How can a binder reach nonpolar side chains that lie among charged ones? This is the problem posed by a cytotoxin from unclassified Desulfobacteraceae, whose site combines a short strand with helices that mix leucine, arginine, lysine and acidic residues. Covering the nonpolar surface also takes water away from nearby charges, which then need new partners.

The target sequence, possibly one domain of the protein: MEIKWSRSFEKSLLKFDKNFRDKVRKKLNLFLENKRHPSLRYKKVQAFRHENPPVCEISVDMGIRITLQEFDDHVYLRNIGGHDILP

The starting binder, a nanobody: QVQLQESGGGLVQAGGSLRLSCAASGQTSSTITMGWFRQAPGKEREFVALIGWSTGFTYYADSVQGRFTISRDNAETTVYLQMNSLKPEDTAVYYCAASRFPALDEPDYVDYWGQGTQVTVSS

This is the structural model for those sequences.
């Protein structure tokens, strides 16, 4: 399973310090292994309920989340941030 | 696997310019981050610049911002580093780097390294 990402995700990720980016890497690896792991708090984002494939989110830490879409052959990372990345 | 081959290093006077190239071959997926690190004698490898292959997003270390420009040639799977206004403190071995993680600004995020090319800036 490959990971792909938006320009917005890439730009936003670089604004965090290294310790937080390490947490992001660990959470993404955990997601690929077991997306239902309780610490991820994996759920559908209601505000994007009409998107195809569905937009979901996972929790990183400190109120920061990643929004993503799952395709047959890859996961697409849309955005990372707090409440401001949700409508 | 991805293989990286640098070229374009050499000796240049302070204030001069050089252009480094990095050719990528092998299984270069549609989304990787590529970039450059450098290592001066007795120092740790330090980040220089990155480019998102598919996104075109660029990011630079403060020490090179405004003097160096990273770019890509999608047709040739090649990344370039244009280095202008070179200073003696830019003297280092320059390494091409690639990662399957969006950030490439730390050495431990790097999945693939080139062998390095020497850049020497004389005063």

All structures and changes in binding described here are computed predictions, and none is measured. Numbering runs sequentially along each chain, without an antibody scheme. Each step is compared with the parent sequence, the best design up to that point.

## Step 1: Position 31

The first substitution is T to S at position 31 in CDR1, where threonine rests against target K4 and W5. The predicted effect is positive, and S31 enters the parent sequence. Serine keeps both contacts, while binder S30 gains hydrogen bonds to target E2. Removing a methyl group may let the loop settle against the strand.

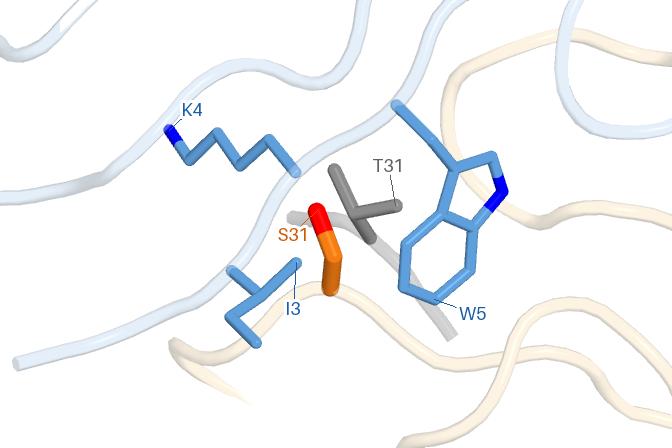
T to S at position 31, with the old side chain gray, the new one orange and target I3, K4 and W5 blue. Each close-up shows one of several predicted models, with close polar atoms joined by dashes; the text follows the consensus of the predictions, so the two can differ.

## Step 2: Position 105

In CDR3, D to N at position 105 replaces an aspartate that forms a salt bridge with target R21. This has a positive predicted effect and is carried forward. Asparagine hydrogen bonds to R21, and both it and binder L50 now touch target L14. A neutral amide probably sits more easily beside leucine than a charge does.

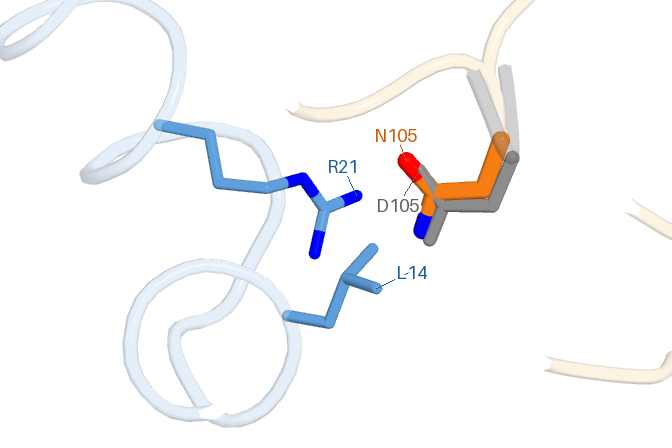
D to N at position 105, with target L14 and R21.

## Step 3: Position 103

A to L at position 103 enlarges a CDR3 residue lying against target L13. The predicted effect is negative, so alanine stays. Leucine reaches target L14 as well, but binder L50 loses L14 and binder F101 loses L13. The larger side chain seems to displace its neighbours.

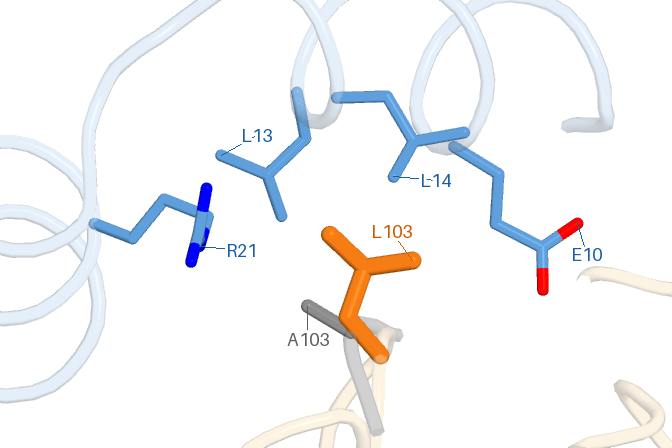
A to L at position 103, near target L13 and L14.

## Step 4: Position 109

Binder Y109, in CDR3, lies along target R21 and R25 and hydrogen bonds to target D22. For Y to D at position 109, the predicted effect is strongly negative. Aspartate forms a salt bridge with R25 but brings a like charge near D22, and binder E106 loses its bridge to R21. The new ion pair apparently cannot replace the ring's packing.

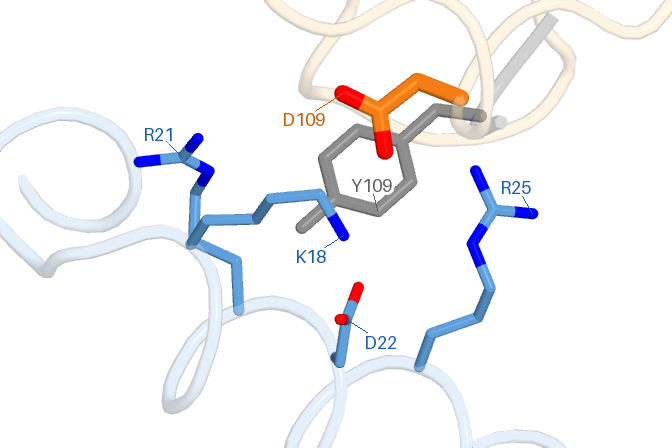
Y to D at position 109, with target R21, D22 and R25.

## Step 5: Position 101

F to D at position 101 replaces a CDR3 ring that contacts target L13, V24 and R25. A large negative effect is predicted. Aspartate pairs with R25 but gives up the nonpolar contacts, and a charge is probably costly in such hydrophobic surroundings.

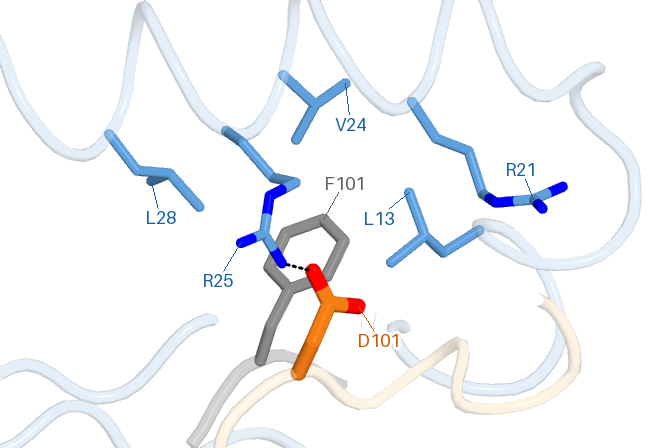
F to D at position 101, with target L13, V24 and R25.

## Step 6: Position 109

Y to S at position 109 keeps a hydroxyl but removes the ring that spans target R21 and R25 and carries that hydroxyl to D22. The predicted effect is strongly negative. Serine only grazes R25. Since it is uncharged, lost reach and packing are a likely cause shared with step 4.

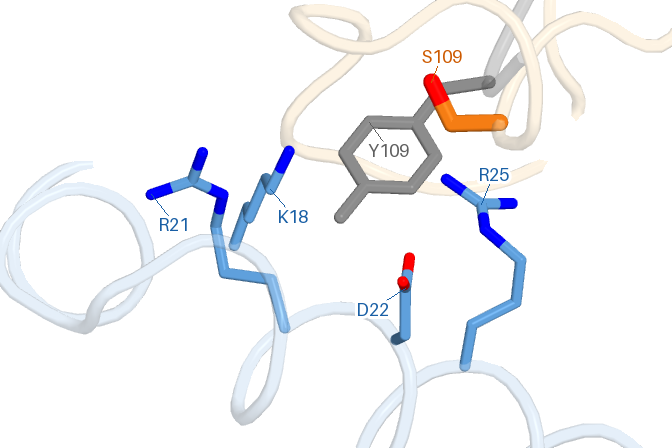
Y to S at position 109, beside target R21, D22 and R25.

## Step 7: Position 50

In CDR2, L to F at position 50 alters a residue touching target L14. The predicted effect is neutral, and leucine stays. The ring contacts target E10 as well as L14, but binder T55 loses its hydrogen bond to E10, so gains and losses may cancel.

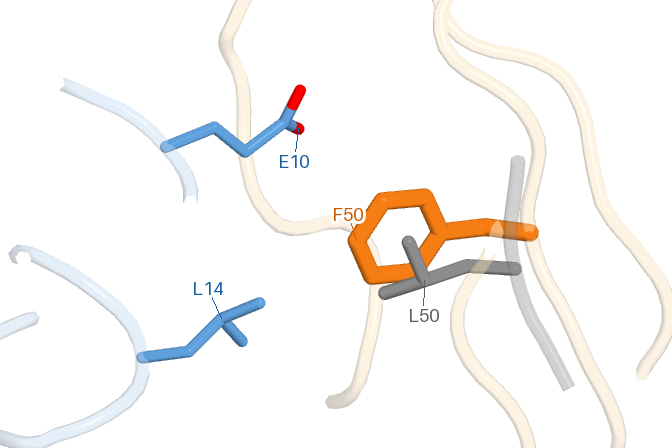
L to F at position 50, with target E10 and L14.

## Step 8: Position 31

S to V at position 31 puts a branched, nonpolar group where serine meets target K4 and W5. The substitution has a strongly negative predicted effect. Valine makes no lasting target contact, and binder S29 loses its hydrogen bond to target E2. Threonine is also branched and also trails serine, so branching may fit poorly here, especially without a hydroxyl.

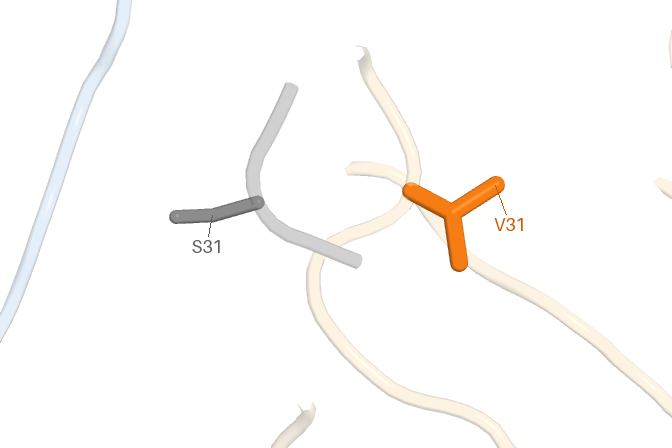
S to V at position 31, with the old binder laid onto the new pose and no target residue close enough to draw.

## Step 9: Positions 59 and 109

This step combines Y to T at position 59, in CDR2, with Y to V at position 109. The first tyrosine touches target L14, and the second target R21, D22 and R25. Together their predicted effect is strongly negative. Threonine hardly reaches L14, and valine retains only R25. The result fits the other substitutions at 109, though the share of position 59 is unknown.

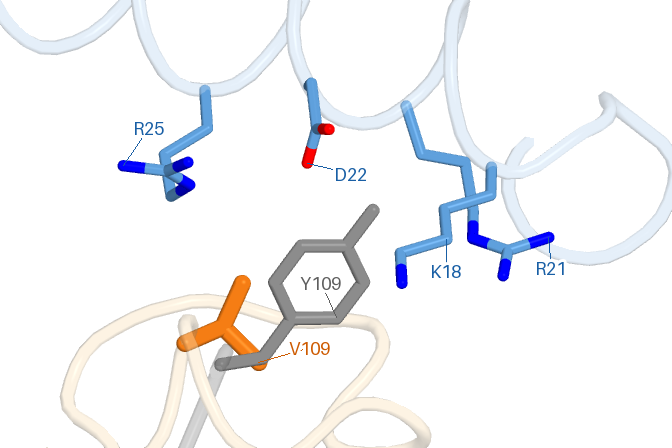
Y to V at position 109, with target R21, D22 and R25.

## Step 10: Positions 31 and 103

S to N at position 31, against target K4 and W5, accompanies A to L at position 103, against target L13. The pair has a large negative predicted effect. Asparagine keeps serine's contacts, while leucine again adds target L14 as its neighbours lose contacts. The drop exceeds that for leucine alone, suggesting a cost from asparagine that its contacts do not explain.

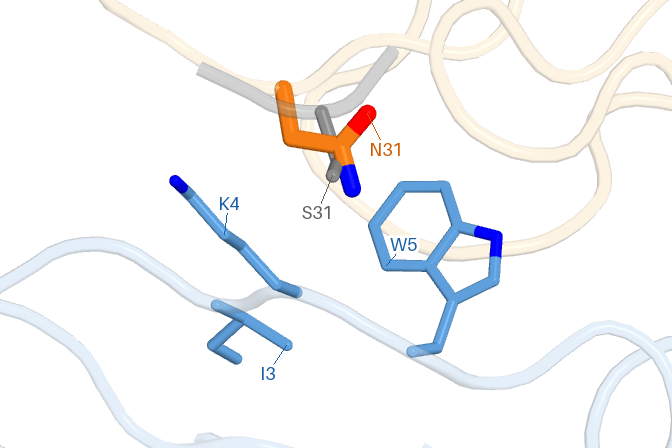
S to N at position 31, with target I3, K4 and W5.

## Step 11: Position 32

I to V at position 32 shortens a CDR1 side chain that just brushes target W5. Essentially no change is predicted, and isoleucine stays. Valine is equally peripheral, so the missing carbon probably contributes little.

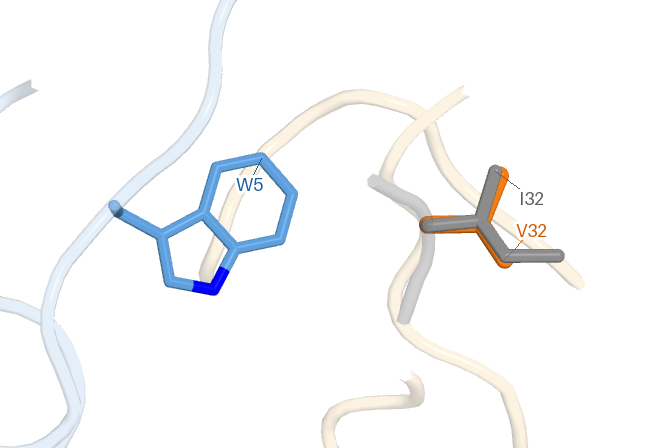
I to V at position 32, near target W5.

## Step 12: Position 101

F to V at position 101 offers target L13, V24 and R25 a smaller nonpolar partner in place of the ring. Here the predicted effect is negative. Valine makes only glancing contact with target W5 and R25 and is probably too short, though it costs less than aspartate.

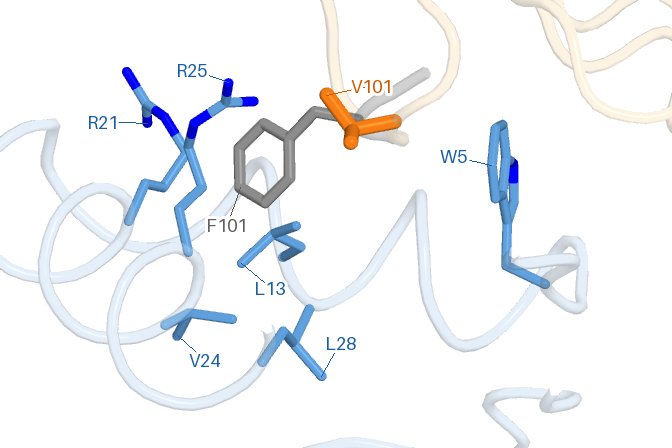
F to V at position 101, with target W5, L13, V24 and R25.

## Step 13: Position 101

F to L at position 101 again removes the ring from target L13, V24 and R25. The predicted effect is neutral, leaving the parent sequence unchanged. Leucine rests against target I3 and R25, and binder A103 gains a backbone hydrogen bond to target E10. Nonpolar reach appears to matter more here than aromaticity.

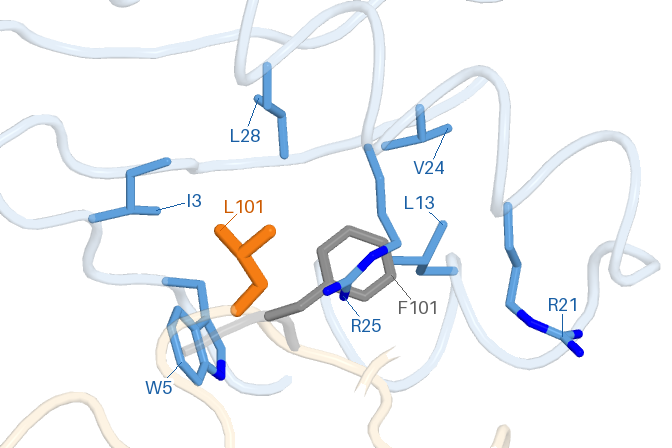
F to L at position 101, with target I3, L13, V24 and R25.

## Step 14: Positions 102 and 106

P to Y at position 102 comes with E to Q at position 106, both in CDR3. Proline nestles among target W5, F9, E10 and L13, while glutamate touches target K18 and forms a salt bridge with R21. The predicted effect is strongly negative. The binder cannot be placed reliably, so its new contacts are unknown. Crowding by tyrosine, a changed loop shape or the lost charge could each contribute.

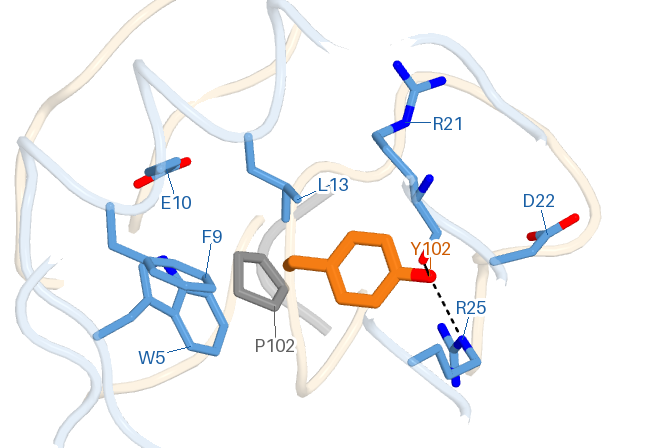
P to Y at position 102, with target W5, F9, E10 and L13.

## Step 15: Position 105

N to V at position 105 removes an amide that touches target L14 and hydrogen bonds to R21. Predicted binding is about the same, and asparagine stays. Valine keeps only the L14 contact, which suggests that step 2 owes more to removing a charge than to the amide's hydrogen bond.

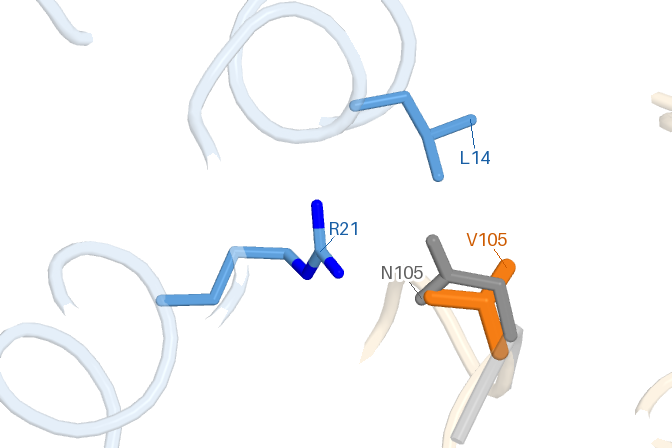
N to V at position 105, with target L14 and R21.

## Step 16: Positions 31 and 105

S to D at position 31, against target K4 and W5, is paired with N to Q at position 105, which contacts target L14 and R21. The net predicted effect is neutral, and neither is kept. Binder D31 retains the packing and adds hydrogen bonds to the target backbone at I3 and W5, whereas Q105 nearly loses its partners. One substitution may offset the other.

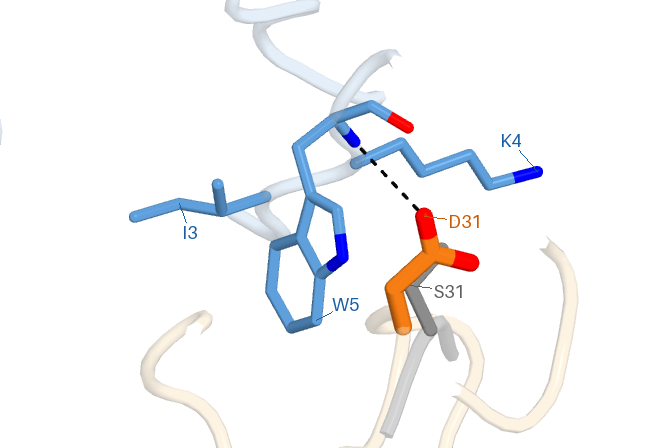
S to D at position 31, with target I3, K4 and W5.

## Step 17: Position 32

I to K at position 32 adds a charge where isoleucine skims target W5. The predicted effect is negligible, so the parent sequence stands. Lysine lies against W5 and forms a salt bridge with target E2, while binder S31 loses W5. An ion pair at the rim may barely repay the water it displaces.

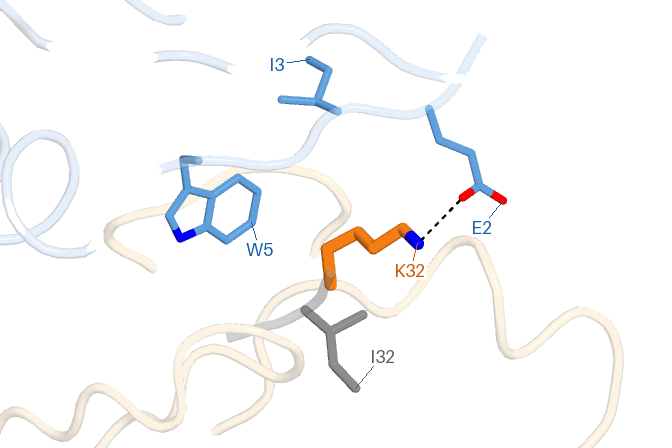
I to K at position 32, with target E2, I3 and W5.

## Step 18: Positions 52 and 101

G to S at position 52, in CDR2, joins F to M at position 101. Glycine scarcely meets target E10, and phenylalanine contacts target L13, V24 and R25. The predicted effect is positive, and both are kept. Serine rests on target W5 and hydrogen bonds to W5 and E10, while methionine fits against target I3, R25 and L28. E10 also gains a backbone hydrogen bond with binder A103 and loses its bond to binder T55. New polar contacts and a flexible nonpolar chain may both help, but neither substitution is tested alone.

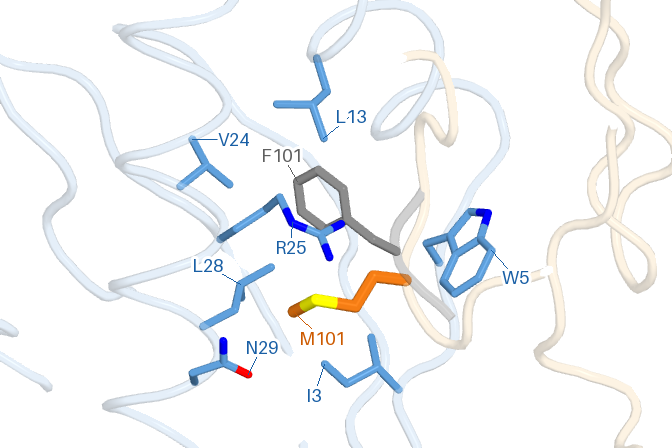
F to M at position 101, with target I3, R25 and L28.

## What the target wants

The best design carries T to S at position 31, G to S at position 52, F to M at position 101 and D to N at position 105. Its predicted binding is far better than that of the start, and its interface is modelled with confidence.

Its sequence: QVQLQESGGGLVQAGGSLRLSCAASGQTSSSITMGWFRQAPGKEREFVALISWSTGFTYYADSVQGRFTISRDNAETTVYLQMNSLKPEDTAVYYCAASRMPALNEPDYVDYWGQGTQVTVSS

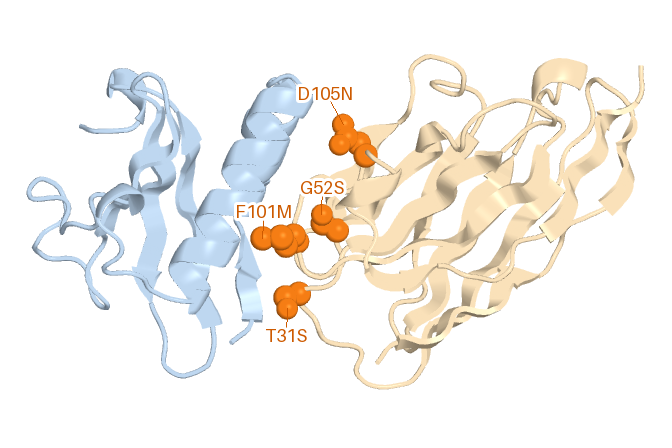
The final complex, with the target pale blue, the binder pale orange and side chains that differ from the start as orange spheres.

Along the target strand, the predictions favor a small polar residue at binder position 31, with serine preferred to threonine or valine. At the centre, they favor a long nonpolar side chain at 101, with methionine alongside S52 the best combination tried. Binder P102 and a small A103 cover target W5, F9, L13 and L14 between them. Binder F57 and Y59 also lie on L14, although F57, Y59 and P102 are never varied alone.

Toward the target's charged helix, the predictions favor an uncharged residue at binder position 105 and tyrosine at 109, spanning target R21 and R25 and reaching D22. Binder E106 and D108 supply the flanking salt bridges. The substitutions to avoid are those that enlarge 103 or put short or acidic side chains at 101 and 109, even when they create a salt bridge.